Interviewer: The target is a bifunctional inhibitor/plant lipid transfer protein/seed storage helical domain-containing protein from Zingiberales.

Target sequence: MEFLRTAAMAILLLSMTFESGEAVCNMTQEGFDACKPSVTPPNPPPPSAACCKALANADLPCLCSYKNSPLLPALGIDPGLAMTLPPKCNLKLPANC

Starting binder: NILWAGIARILRLGPSGDSDEFRKAIKAFFDLLDRLDRQLDAFEKTEEAKSEEMRYAVREARKILRENRELAKRIEAAFEKARNN

Designer: Every structure and outcome here is a model's prediction, and nothing has been measured.

Interviewer: The first step substitutes L to V at position 71 and I to V at 75, in the binder's third helix. Binder L71 packs against target L75, while binder I75 grazes target L71, A74 and L75. Hypothetically, would this make binding worse or better?

Designer: Far worse, with no reliable pose predicted. Both valines are shorter than what they replace and may underfill this hydrophobic patch.

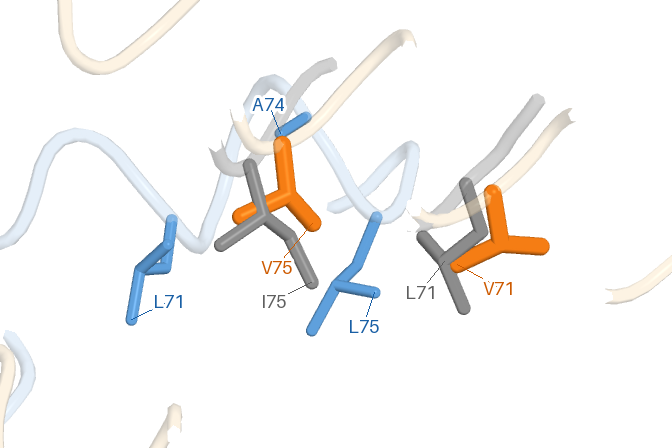
L to V at position 71 and I to V at 75 near target L71, A74 and L75, with old side chains gray, new ones orange and target residues blue. Only one of the repeated predictions is pictured each time, with dashes for its possible hydrogen bonds; the description keeps to bonds found in a majority of the models.

Interviewer: In the first helix, binder W4 lies against target E22, T28, Q29 and F32, and hydrogen-bonds to E22's backbone. Would predicted binding be better or worse after W to F at position 4?

Designer: Much worse, apparently: the model finds no convincing complex. Phenylalanine has a smaller ring and no NH to donate, which may matter in this design.

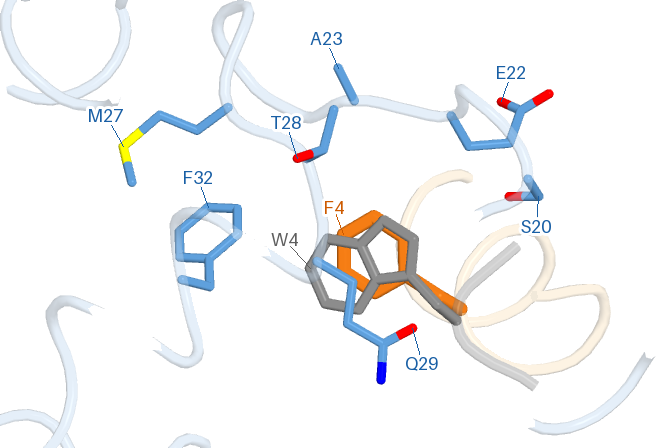
W to F at position 4, near target E22, T28, Q29 and F32.

Interviewer: Take F to Y at position 43, A to P at 61 and I to V at 75. Binder F43 touches target M9, A61 brushes target L13 and M16, and I75 skims the leucine patch. Can this variant out-bind the starting design?

Designer: No, it is predicted to fall far short, without a dependable pose. Proline could disrupt the third helix, though the substitutions can't be separated.

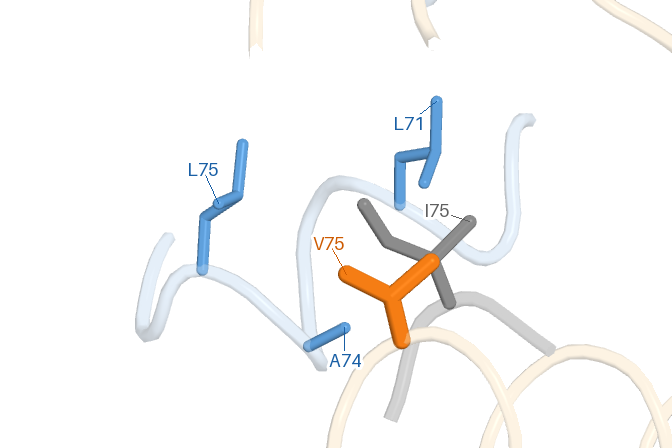
I to V at position 75, near target L71, A74 and L75.

Interviewer: Now W to F at position 4 comes with A to E at 57 and R to Q at 83. Besides the tryptophan's contacts, binder A57 grazes target L13, and R83 has no lasting partner. Hypothetically, worse or better?

Designer: Far worse, and the predicted placement is uncertain. The phenylalanine alone does that to this design, so we learn little about the other two.

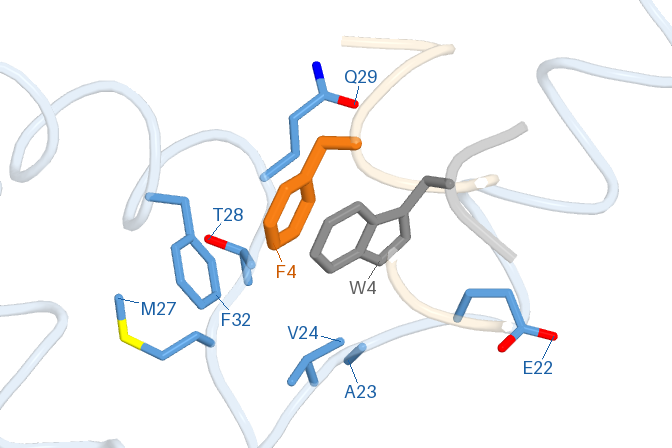
W to F at position 4, beside target E22, T28, Q29 and F32.

Interviewer: In the second helix, binder L40 rests on target M9 and L12. Is binding expected to be better or worse after L to F at position 40?

Designer: Better. Binder F40 keeps both contacts and adds target L13 and M16. The larger ring probably covers more of that helix's hydrophobic face. This becomes the working design.

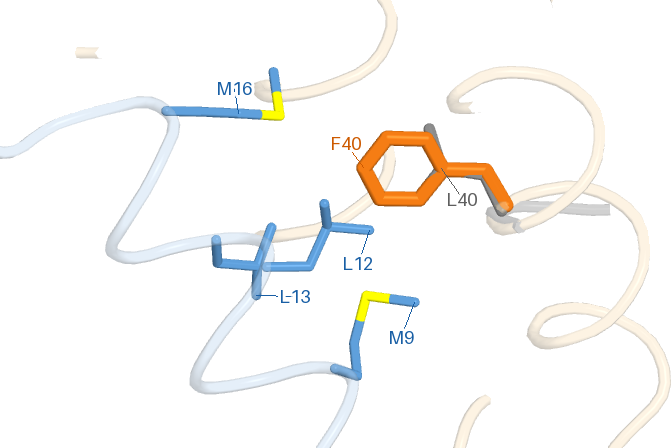
L to F at position 40, with target M9, L12, L13 and M16.

Interviewer: Consider F to W at position 43, A to Y at 61, I to E at 75 and A to Y at 82. The old residues touch target M9, M16, L71 and P70, respectively. Can this out-bind the working design?

Designer: No, the prediction falls far short and gives no trustworthy pose. Larger rings may crowd their sites, and glutamate puts charge against a leucine.

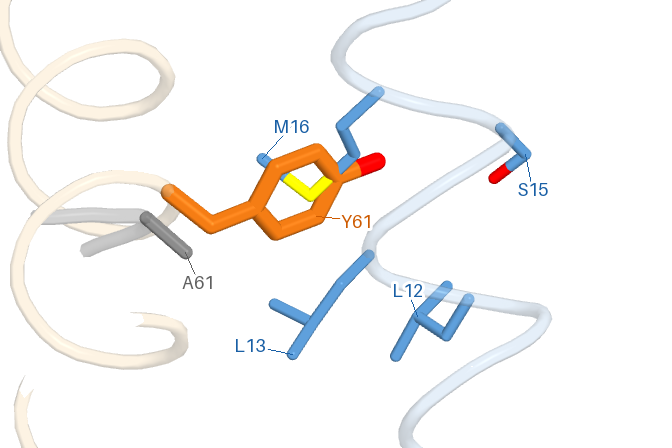
A to Y at position 61, with the variant laid onto the earlier design's pose, near target L12, L13, S15 and M16.

Interviewer: Next are R to N at position 12, P to F at 15, L to R at 36 and L to S at 65. Binder R12 forms a salt bridge with target E22, bonds to A23's backbone and touches V24. The others meet target Y66, L12 and M16, respectively. Hypothetically, would binding suffer or improve?

Designer: It suffers badly in the model, which cannot settle on a pose. Asparagine can't keep the salt bridge, and two hydrophobic contacts turn polar. Any of these could contribute.

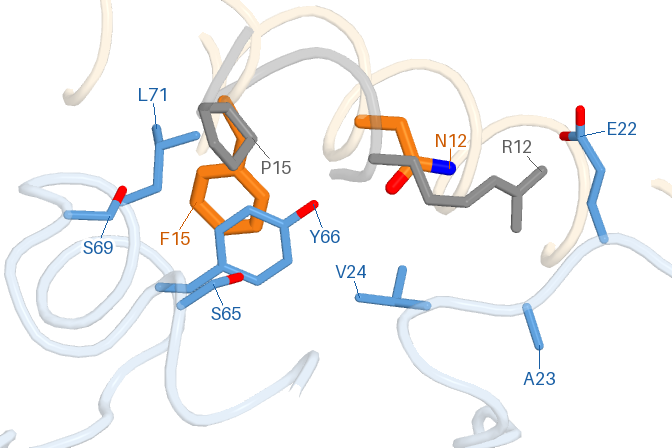
R to N at position 12 and P to F at 15, near target E22, A23, V24 and Y66.

Interviewer: Binder L71 sits against target L75, and binder A82 against target P70. Better or worse predicted binding after L to F at position 71 and A to K at 82?

Designer: Much worse, apparently, with no clear docking. Both sites may lack room for a bigger side chain, but neither is changed alone.

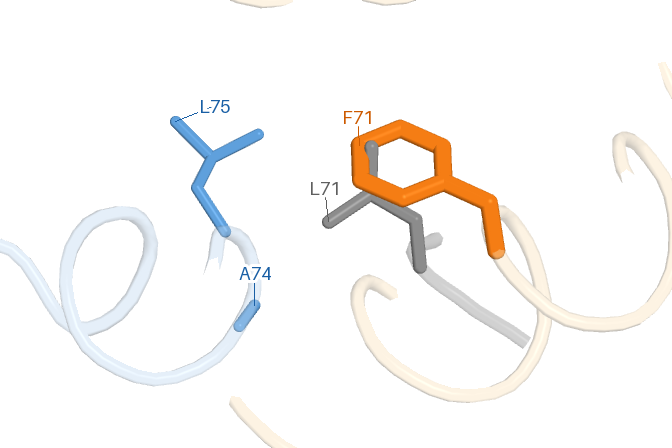
L to F at position 71, near target A74 and L75.

Interviewer: What about I to V at position 2, A to R at 8, A to G at 57 and A to M at 61? Binder I2 packs and pairs backbones with target S15. A8 grazes target E22 and V24, A57 grazes target L13, and A61 touches target M16. Can this beat the working design?

Designer: No, it is predicted to trail far behind, with no credible pose. Long side chains may not fit where the alanines sit, and glycine may loosen the helix.

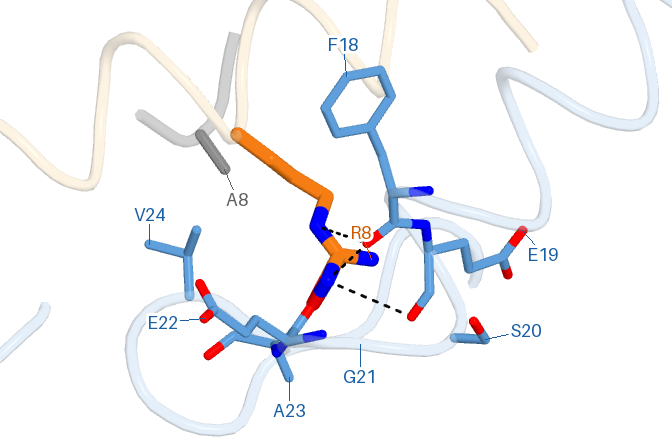
A to R at position 8, near target E22, A23 and V24.

Interviewer: Then I to L at position 2 and L to S at 71, where the old residues meet target S15 and L75, respectively. Hypothetically, worse or better?

Designer: Far worse, and the modelled complex is unreliable. Serine gives up a hydrophobic contact, though the altered branching at position 2 could matter too.

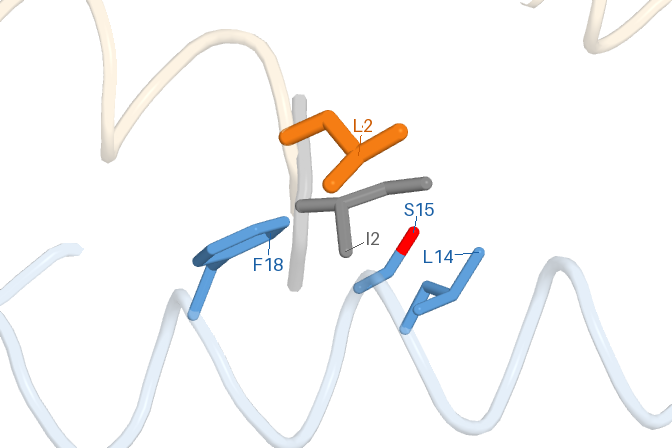
I to L at position 2, near target L14, S15 and F18.

Interviewer: This step has F to L at position 22, L to I at 36, A to L at 61 and I to V at 75. Binder F22 grazes target L71, while the others pack against target L12, M16 and L71, respectively. Should predicted binding rise or fall?

Designer: It falls steeply, leaving no firm pose. Everything stays hydrophobic, so shape may be the problem, but the contacts don't identify a cause.

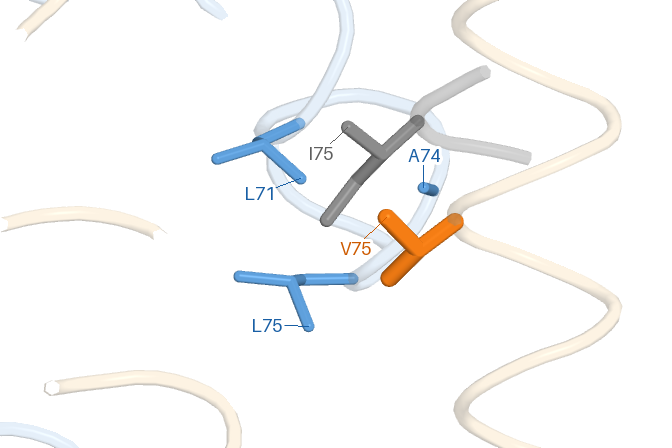
I to V at position 75, beside target L71, A74 and L75.

Interviewer: Try L to I at position 11, L to M at 32 and E to A at 48. Binder L11 touches target V24 and L75, and its backbone bonds to Y66. Binder L32 has no steady partner. Binder E48 pairs with target R5 but lies against the like-charged E2. Can this out-bind the working design?

Designer: No, the prediction is roughly a tie. Binder I11 adds packing with target Y66 and L71, and binder F79 reaches target P70 and L71. Binder A48 makes a backbone bond to target E2, shedding both the repulsion and the salt bridge, while M32 finds no partner. Gains and losses may cancel, and the working design stays.

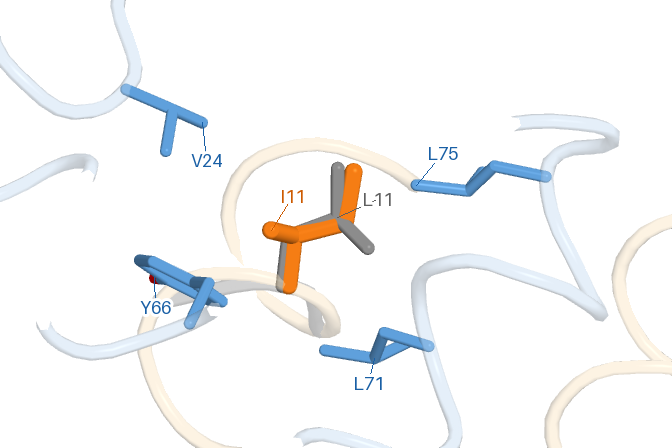
L to I at position 11, with target V24, Y66, L71 and L75.

Interviewer: Now N to S at position 1 and P to H at 15. Binder N1 touches target M16 and hydrogen-bonds to Q29 and the backbones of M16 and F18. Binder P15 rests on target Y66. Hypothetically, would binding worsen or improve?

Designer: It improves in the model, and both carry forward. Binder S1 keeps the packing on target M16 and the bond to F18, trading the other bonds for one to S20. Binder H15 touches target S65 and Y66 and hydrogen-bonds to S65, which proline's side chain cannot do. Either could explain the gain, which comes despite losses elsewhere, including binder L11's bond to target Y66.

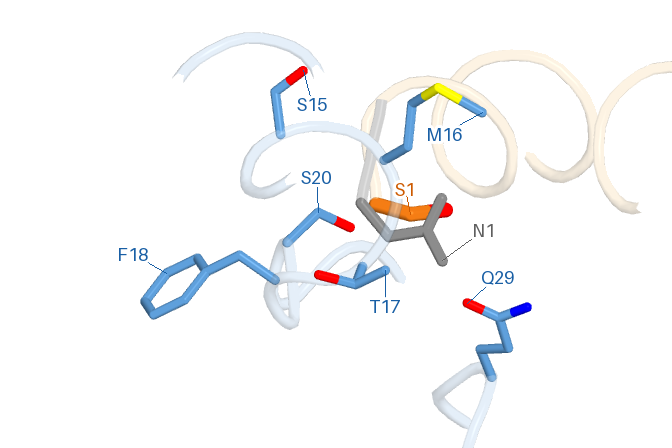
N to S at position 1, near target M16, F18, S20 and Q29.

Interviewer: With binder S1 held by target M16, F18 and S20, is predicted binding better or worse after S to H at position 1?

Designer: Much worse, apparently. Histidine bonds to target Q29 but loses serine's contacts. Binder I2 also leaves target S15 for Q29, and binder A5 loses target E22. The ring seems to dislodge the start of the chain.

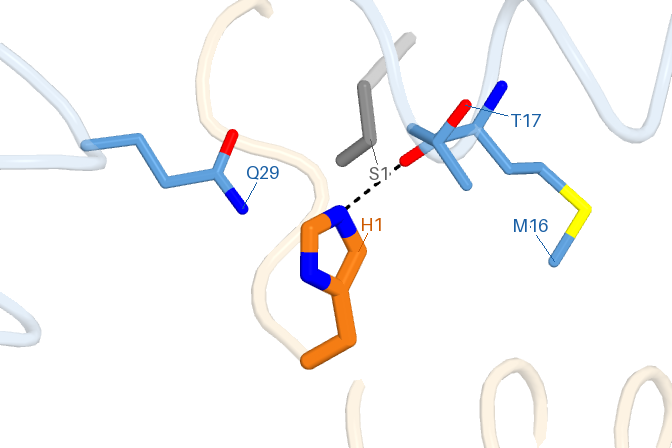
S to H at position 1, with the old binder laid onto the new pose, near target M16, T17 and Q29.

Interviewer: Take W to F at position 4, R to K at 12, I to R at 64 and I to L at 75. Binder W4 packs and hydrogen-bonds around target E22, R12 binds target E22 and A23, I64 touches target M16, and I75 skims the leucine patch. Can this out-bind the working design?

Designer: Yes, it is predicted to, and all four are kept. Binder F4 retains the packing without the hydrogen bond. K12 preserves arginine's bonds and touches target V24, while R64 only brushes target M16. Binder L75 packs against target L71 and L75, and binder S1 and I2 gain contacts. That extra packing may help, though no substitution is isolated. The cost of phenylalanine at position 4 seems to depend on the rest of the binder.

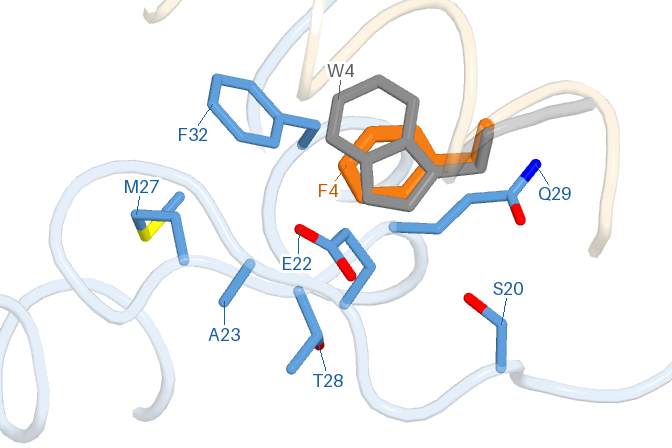
W to F at position 4, with target E22, T28, Q29 and F32.

Interviewer: Next, L to I at position 11, E to P at 52 and F to Y at 79. Binder L11 now touches target L71 and L75, E52 has no steady partner, and F79 grazes target L71. Hypothetically, worse or better?

Designer: Better, the model says, so these join the working design. Binder I11 packs against target V24, Y66 and L75, while P52 and Y79 add no contacts. Isoleucine may fit better, but it also appears in the earlier tie, so the other two could be helping indirectly.

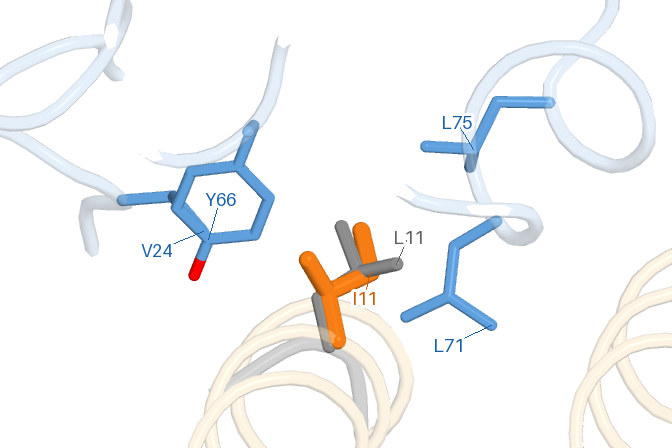
L to I at position 11, among target V24, Y66, L71 and L75.

Interviewer: Consider I to H at position 2, A to L at 5, M to L at 54 and L to G at 75. Binder I2 meets target S15 and M16, A5 meets target E22, M54 grazes target T6, M9 and L13, and L75 sits on the two target leucines. Better or worse predicted binding?

Designer: Far worse, apparently, with no believable pose. Glycine removes the leucine packing, and the substitutions at 2 and 5 may disturb the start of the first helix.

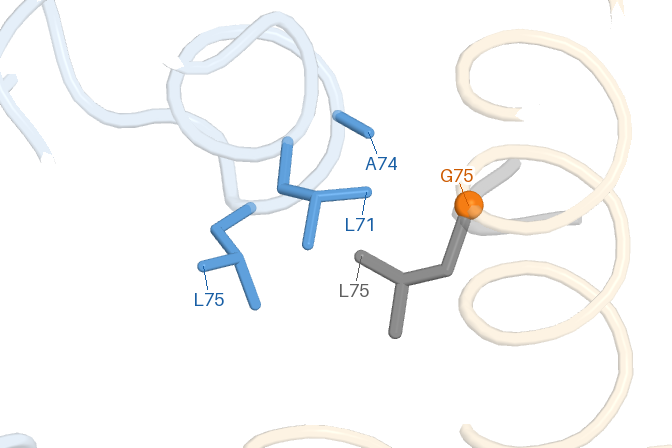
L to G at position 75, with the variant laid onto the earlier design's pose, near target L71, A74 and L75.

Interviewer: How about L to E at position 3, F to L at 4, K to T at 12 and R to K at 64? Binder L3 and R64 brush target M16, F4 lies by target F32 and its neighbours, and K12 pairs with target E22. Can this beat the working design?

Designer: No, it is predicted to fall far short, with its placement unresolved. Losing the aromatic ring and the salt bridge is a plausible reason.

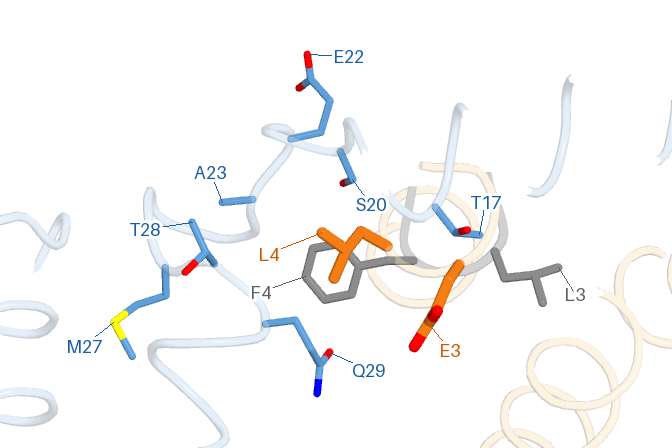
F to L at position 4 and L to E at 3, near target E22, T28 and Q29.

Interviewer: Then A to K at position 8 and F to M at 43. Binder A8 lightly touches target E22 and V24, and F43 packs against target M9. Hypothetically, would binding worsen or improve?

Designer: It worsens greatly in the model. Binder K8 packs against target E22, A23 and V24, and M43 against target M9 and L12. However, binder S1 loses its backbone bonds to target S20 and Q29, and binder A5 loses target E22. Lysine may push the loop away, although methionine could share the blame.

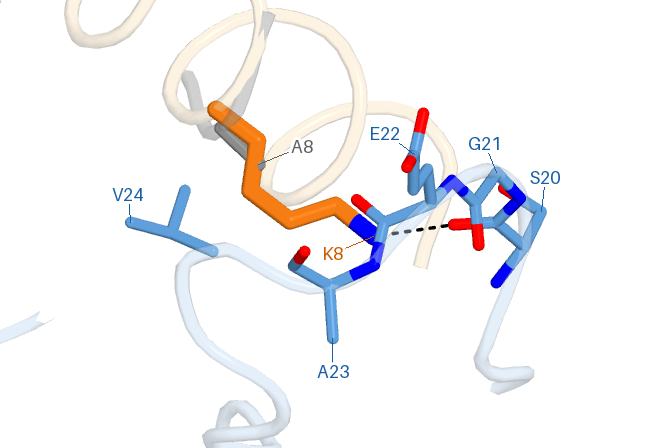
A to K at position 8, near target E22, A23 and V24.

Interviewer: Which design is best overall?

Designer: The working design, last changed at positions 11, 52 and 79. It is predicted to bind far better than the start, with a confidently modelled interface.

Final sequence: SILFAGIARIIKLGHSGDSDEFRKAIKAFFDLLDRLDRQFDAFEKTEEAKSPEMRYAVREARKRLRENRELAKRLEAAYEKARNN

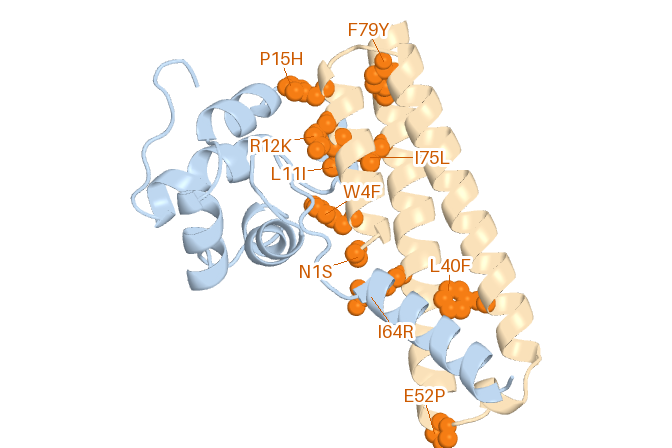
The whole final complex, with the target pale blue, the binder pale orange and side chains that differ from the start as orange spheres.

Interviewer: What does this target want from a binder?

Designer: The predictions favor hydrophobic cover for target M9, L12, L13 and M16. Binder F40 has the clearest support, with L36, F43, A61 and L65 alongside. Around target V24, Y66, L71 and L75, they favor medium aliphatic side chains: binder I11, L71 and L75.

Along the target's loop and nearby helices, they favor a small polar residue at binder position 1, isoleucine at 2, an aromatic ring at 4 and a positive charge at 12 facing target E22. Binder H15 supplies a hydrogen bond to target S65.

They argue against histidine at binder position 1. More tentatively, since these substitutions come in groups, avoid enlarging the binder's alanines at 5, 8, 61 and 82, shrinking 71 or 75, and putting charge at 36 or 75.